Redesigning a Minibinder for a Uma2 Family Endonuclease

The surface this binder covers is a largely helical patch of a Uma2 family endonuclease from Micromonospora, bordered by loops, a strand and the end of the chain. The binder has 69 residues and meets the patch with two helices. All structures and outcomes here are computed by a model, and none has been measured.

Target sequence: MTPSPTLGHQDIASLLWLWLRAHAPEHLRATQAVGVALDAKNTRQPDVLLRRADVRADRSLLQPEDVVLAVEVVSPGTRRIDRFAKPAEYAAAGIPFYWRIEQDPVHVYAYRLSDRLSLGGERQYELVADSAELIALAEPFEIKLPVAELTG

Starting binder sequence: DDERSRRRRINFLRFLIRKFRRALRRLRRRRASGSSGARGKGDRARDADFERDVRRRLARAKRLLARLL

Structure prediction before any mutation:
Amino acid sequence: MTPSPTLGHQDIASLLWLWLRAHAPEHLRATQAVGVALDAKNTRQPDVLLRRADVRADRSLLQPEDVVLAVEVVSPGTRRIDRFAKPAEYAAAGIPFYWRIEQDPVHVYAYRLSDRLSLGGERQYELVADSAELIALAEPFEIKLPVAELTG
Amino acid sequence: DDERSRRRRINFLRFLIRKFRRALRRLRRRRASGSSGARGKGDRARDADFERDVRRRLARAKRLLARLL
Repeated sequence: MTPSPTLGHQDIASLLWLWLRAHAPEHLRATQAVGVALDAKNTRQPDVLLRRADVRADRSLLQPEDVVLAVEVVSPGTRRIDRFAKPAEYAAAGIPFYWRIEQDPVHVYAYRLSDRLSLGGERQYELVADSAELIALAEPFEIKLPVAELTG
Repeated sequence: DDERSRRRRINFLRFLIRKFRRALRRLRRRRASGSSGARGKGDRARDADFERDVRRRLARAKRLLARLL
């Protein structure tokens, strides 16, 4: 049984889903509660994701190539090292974009896959924007997300 | 402590319900103001799917709120 997310965690994820579903272009679809088979042994369920809209919905498991953005909402007090395990897995799977959302206060960190590998020869993310007020990005689509949209 | 927690859940659910209702109003305005010739069938289907999702989430939020009141 997975631990229940906090009320703040569920609030942020639900509000982000709503915003992304309303603003994403027609070829992308915001989704929650669906797993991604990162490899044969490893499945992760991002708090929110953007997927290709044309993916068949005959089951609730996605392949990494179907996913454009993975989003994780981090509980307060999570250790710094623990914050990097999930993004490393998403990067290794080739998911092009990753957001980390911290709480108290709500702060969005937006990443993209780097053109450069890590010292260990692995794919890695690089930070492209962070803000507690406004996230403005050109990819995966033109985004101007007021962070206040994620708070109640 | 339990009452404070309950109050926070009620406030959140009311806020979320307002956001869902606002999203539904925006979708209805988009359909009313868009010309048939200007919008493709894909746009209308996507809006219909989005509306169904929001209505489902709104209904669930209302049920949760009712249990707390």

Each step alters the best design so far and is compared with it. Changes always refer to the binder.

1. What does R9M do in the first helix? Computed binding goes down. R9 rests against the target's L7, and with methionine the model cannot place the binder reliably. Methionine would seem a natural partner for leucine, so the arginine's charge or reach may matter here.

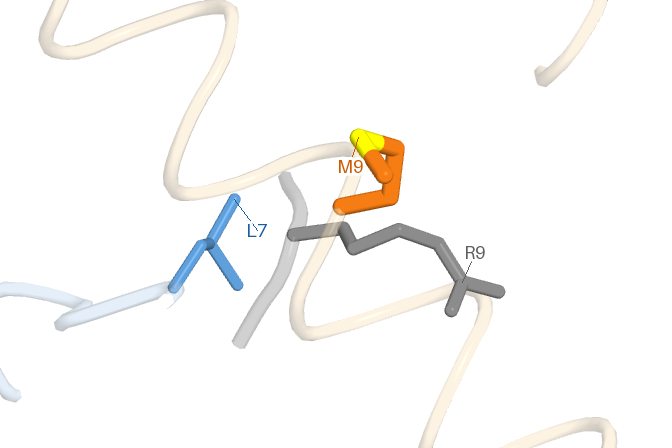
R9M near target L7, with the old side chain in gray, the new one in orange and target residues in blue. These views use one predicted model apiece and draw its polar contacts as dashes; the discussion ignores those that don't recur across predictions.

2. How does L16F+D49F, one change in each helix, fare? It is disfavored by the calculation. L16 lies against target L15, while D49 only grazes target R21 and R29. With both phenylalanines, the binder's position becomes uncertain. Crowding at 16 or the lost charge at 49 could be responsible.

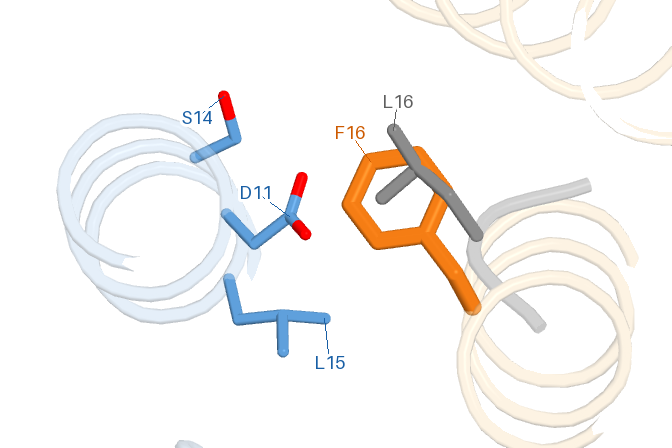
L16F with target D11, S14 and L15.

3. What follows from F15R+F20Y in the first helix? The pair comes out ahead in the prediction and is carried forward. F15 lay against target L15, T151 and G152. R15 keeps the G152 contact and hydrogen-bonds to the backbone of T151 and G152, while Y20 covers target L18 as F20 did. The exposed backbone at the target's end plausibly suits a hydrogen-bond donor, though neither change is tested alone.

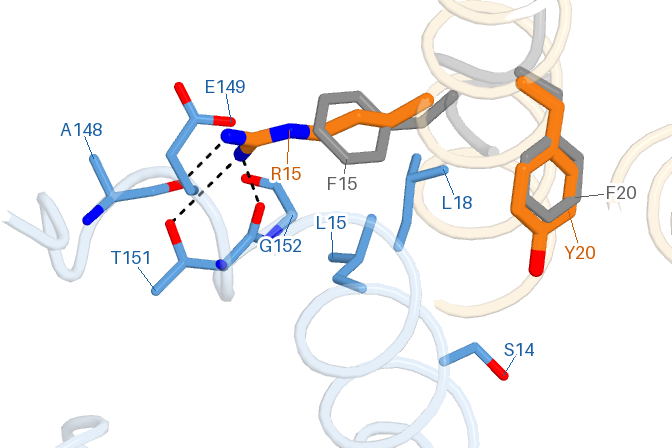
F15R+F20Y with target L15, L18, T151 and G152.

4. And D49T in the second helix? It is a far poorer predicted binder. In the best design so far, D49 forms a salt bridge with target R29. Threonine is neutral and cannot replace it, and no dependable arrangement of the complex emerges. This single change suggests that the negative charge matters.

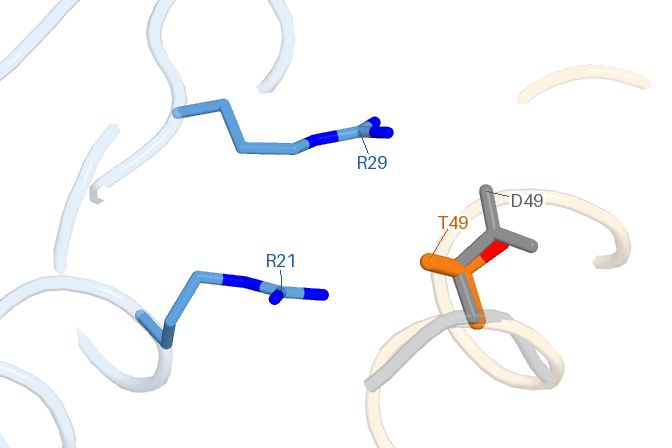
D49T with target R21 and R29.

5. How does the second helix respond to D53V+R57I? Computed binding drops sharply, and the model is unsure where the binder sits. Both original residues lean on target W17. D53 also forms salt bridges with target R21 and R29, and R57 hydrogen-bonds to target Q32. Valine and isoleucine offer none of these polar links and are less suited to helices, either of which may explain the loss.

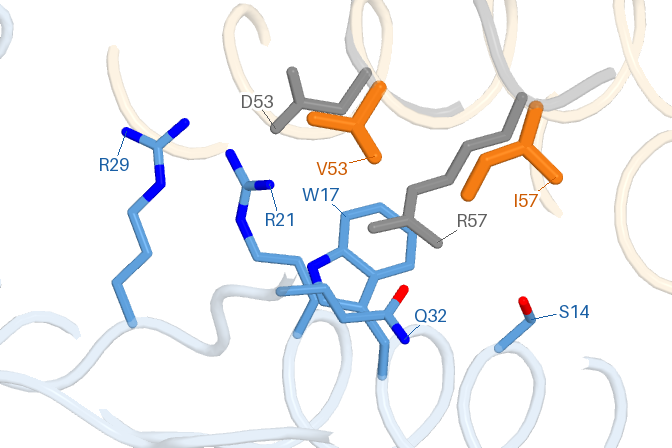
D53V+R57I laid onto the earlier design's pose, with target W17, R21, R29 and Q32.

6. Where does A23L+R46G leave the design? It falls far behind in the prediction, with no trustworthy placement. A23, in the first helix, just brushes target L18. R46, in the second, lies along target E26 and hydrogen-bonds to the backbone of target R21 and A24. Glycine removes that side chain and may loosen the helix, but the larger leucine at 23 could share the blame.

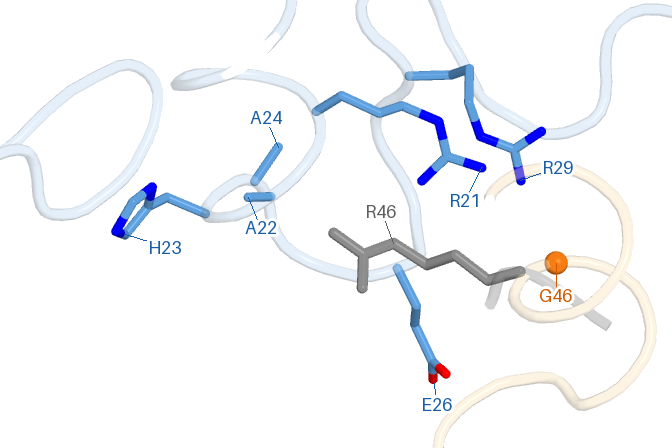
R46G with target R21, A24 and E26.

7. What about R15L+K19F in the first helix? The calculation strongly disfavors it. R15 hydrogen-bonds to the backbone of target T151 and G152, while K19 touches target L15 and forms a salt bridge with target E149. The hydrophobic replacements can supply neither the hydrogen bonds nor the salt bridge, which may be why the binder's placement becomes doubtful.

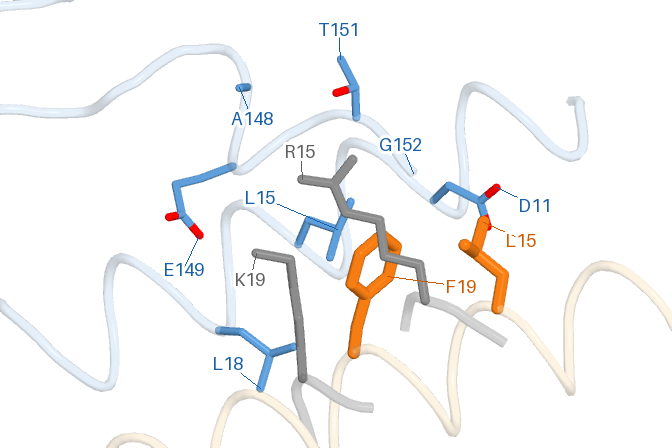
R15L+K19F with target L15, E149, T151 and G152.

8. How does R46F+F50V compare? This second-helix pair underperforms in silico, and its docking is uncertain. F50 nestles among target W17, L18, R21 and A22, a space that valine is probably too small to fill. Phenylalanine at 46 also gives up the arginine's hydrogen bonds to the target backbone, so the two effects cannot be separated.

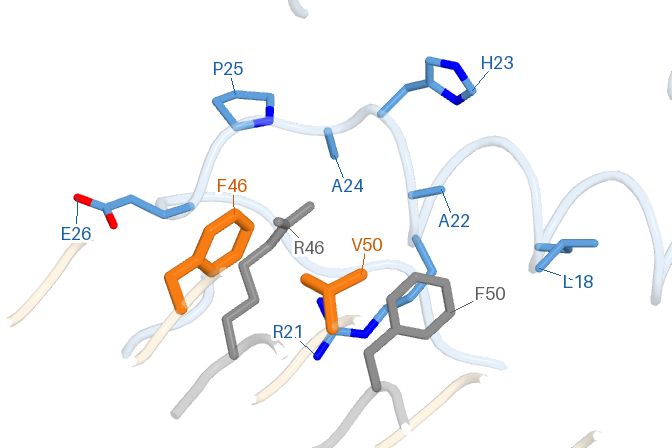
R46F+F50V with target L18, R21, A22 and E26.

9. What happens with S5Y+F12M, early in the first helix? Computed binding goes up, and both changes are kept. S5 scarcely reached target L7, whereas Y5 settles against it. F12 touched target D11, L15 and G152, and M12 retains only D11. The tyrosine may cover the leucine better, or the flexible methionine may fit more easily, but neither is isolated.

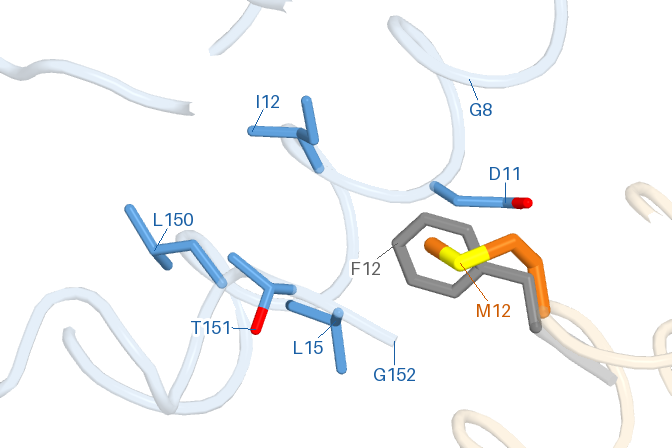
F12M with target D11, L15 and G152.

10. What does R15M+K19M bring to the same helix? It underperforms badly in silico, and the model settles on no reliable complex. R15 at this point hydrogen-bonds to the backbone of target A148 and T151, and K19 still pairs with target E149. Methionine keeps much of their length but lacks their charged tips, so reach alone seems insufficient at one or both positions.

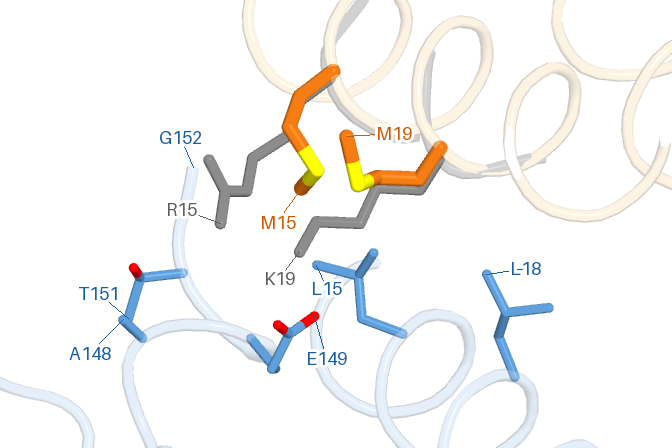
R15M+K19M laid onto the earlier design's pose, with target A148, E149 and T151.

11. What, then, of K19A alone? It is a better predicted binder and becomes the best design so far. The salt bridge to target E149 disappears, and A19 only skims target L15 and L18. Nearby, A23 now meets target L18, and L16 trades target S14 for D11. R9 loses a salt bridge with target D11, and R15 no longer presses against target T151. A small side chain may let the helix seat differently. Since the lysine is dispensable, steps 7 and 10 may reflect the loss of R15, bulk at 19, or both.

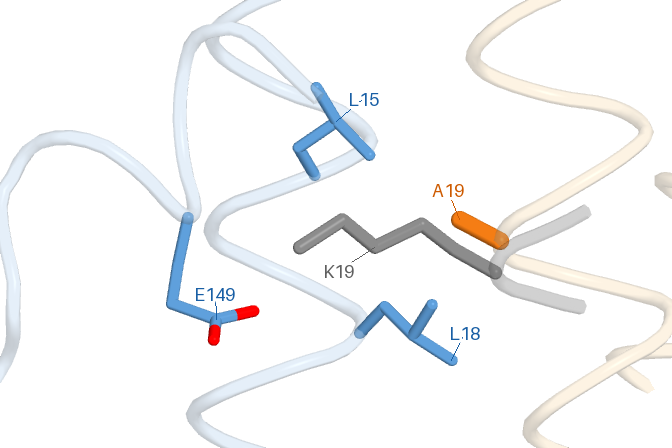
K19A with target L15, L18 and E149.

12. How does R22W+A23S, farther along the first helix, turn out? It comes out behind in the prediction. Position 22 makes no lasting target contact as either arginine or tryptophan, and S23 touches target L18 just as A23 does. The contacts do not explain the result, though serine's lower preference for helices could contribute.

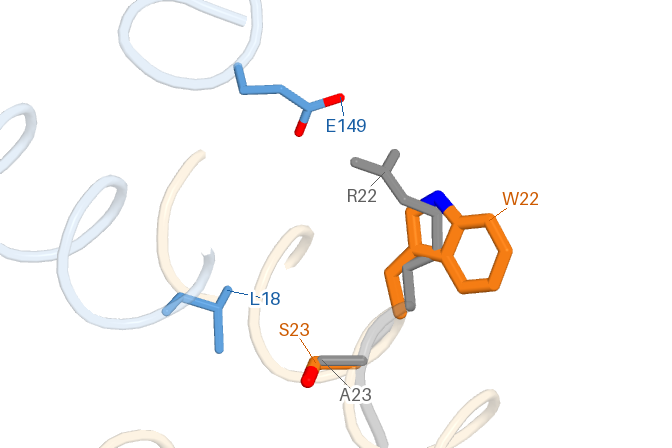
R22W+A23S with target L18 and E149.

13. What is the effect of R46W+D49Y on the second helix? Computed binding falls steeply, and the binder's location is left in doubt. R46 forms a salt bridge with target E26, and D49 does so with target R21 and R29. Neutral aromatic rings cannot match these charges, a likely cost that agrees with step 4.

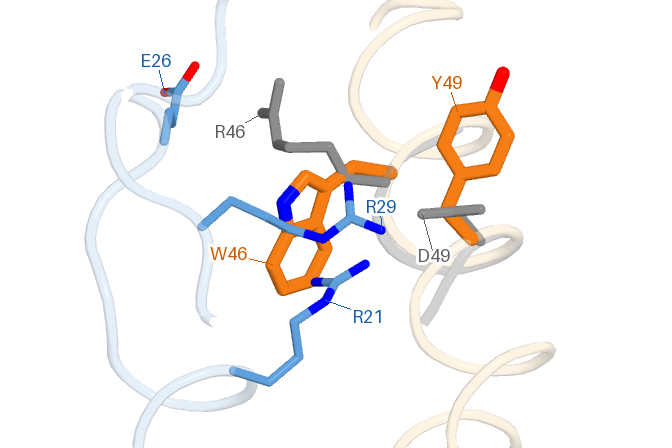
R46W+D49Y laid onto the earlier design's pose, with target R21, E26 and R29.

14. Does R7Q, near the start of the first helix, make a difference? The prediction is essentially unchanged, and R7 stays. Neither side chain has a consistent partner on the target, which probably explains the tolerance. The neighboring R8 gains a contact with target L7, without evident benefit.

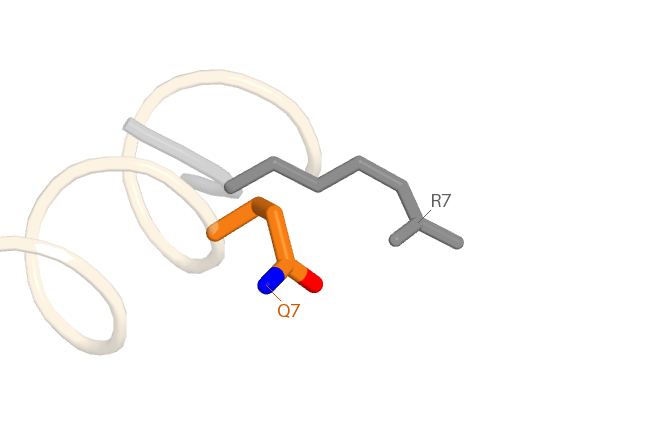
R7Q, with no target residue close enough to be drawn.

15. How does the first helix take R8T+A23F? The pair is a much poorer predicted binder. R8 lies against target S4 and hydrogen-bonds to it, while the shorter T8 has no stable contact. F23 still touches target L18, but is far bulkier than alanine. The lost hydrogen bond, crowding at 23, or both may account for the drop.

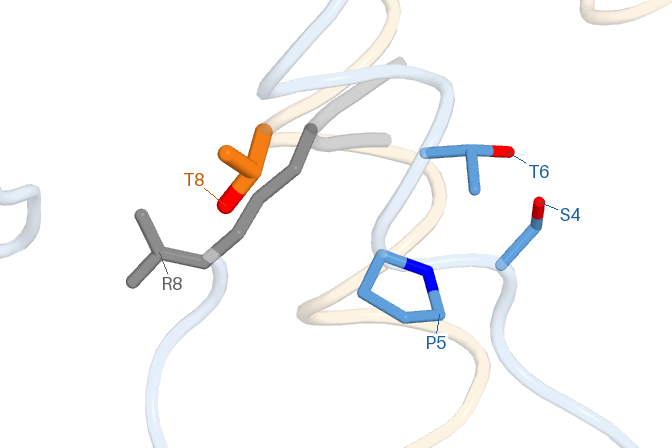
R8T with target S4, P5 and T6.

16. And R8Y by itself? It is disfavored by the calculation. The tyrosine lies against target L7 and G8 but gives up the contact and hydrogen bond with target S4. Because this change stands alone, it suggests that the polar link to that loop is worth more than the new ring contacts.

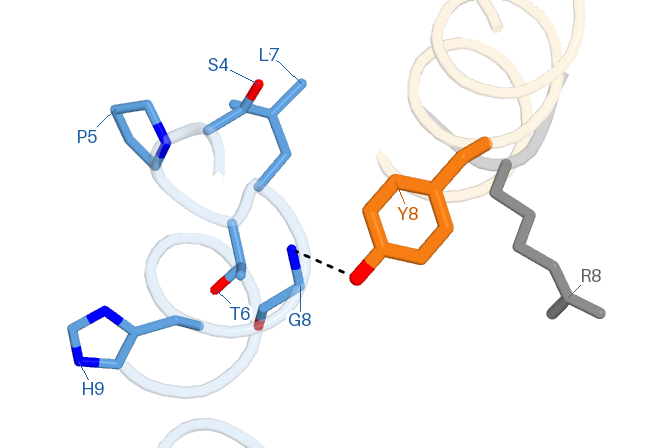
R8Y with target S4, L7 and G8.

17. What comes of R15G+R46L, spanning both helices? It underperforms in silico. R15 now has a salt bridge with target D11 and a hydrogen bond to the T151 backbone, whereas G15 merely grazes target G152. L46 contacts target R29 and makes a backbone hydrogen bond to target R21, but the E26 salt bridge is gone. D49 also loses its bridge to target R21, and L16 shifts from target D11 to S14. The new contacts apparently do not repay the lost charge pairs.

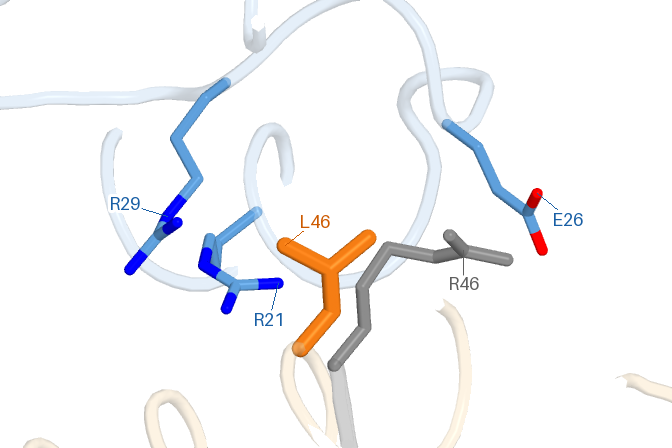
R46L with target R21, E26 and R29.

The best design overall is the one from step 11, carrying S5Y+F12M+F15R+K19A+F20Y. It is a far better predicted binder than the start, and its modelled interface is confident.

Final binder sequence: DDERYRRRRINMLRRLIRAYRRALRRLRRRRASGSSGARGKGDRARDADFERDVRRRLARAKRLLARLL

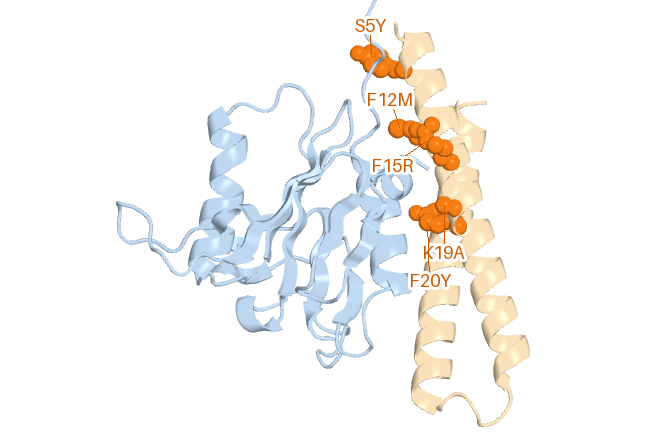
The final complex, with the target in pale blue, the binder in pale orange and side chains that differ from the start as orange spheres.

For this target, the predictions favor a hydrophobic center ringed by polar partners. In the center, L16 meets target L15, Y20 and A23 meet target L18, and the aromatic F50 sits between target W17 and L18, with V54 also on W17. Position 19 does better as alanine than as lysine. M12 touches target D11, while Y5, which arrived with it, is not among the final contacts.

Around the edge, the predictions favor arginine at 8 for target S4, at 15 for target D11 and the T151 backbone, at 46 for target E26, and at 57 for target W17 and Q32. They also favor aspartate at 49, facing target R21 and R29, and at 53, beside target W17. R9 is preferred to methionine, although it has no steady contact in the final model.

The calculations argue against making these charged positions neutral or hydrophobic, shrinking F50, or enlarging L16 or A23. That advice is firmest at 8, 9 and 49, where single changes were tested, and elsewhere it rests on changes made in pairs.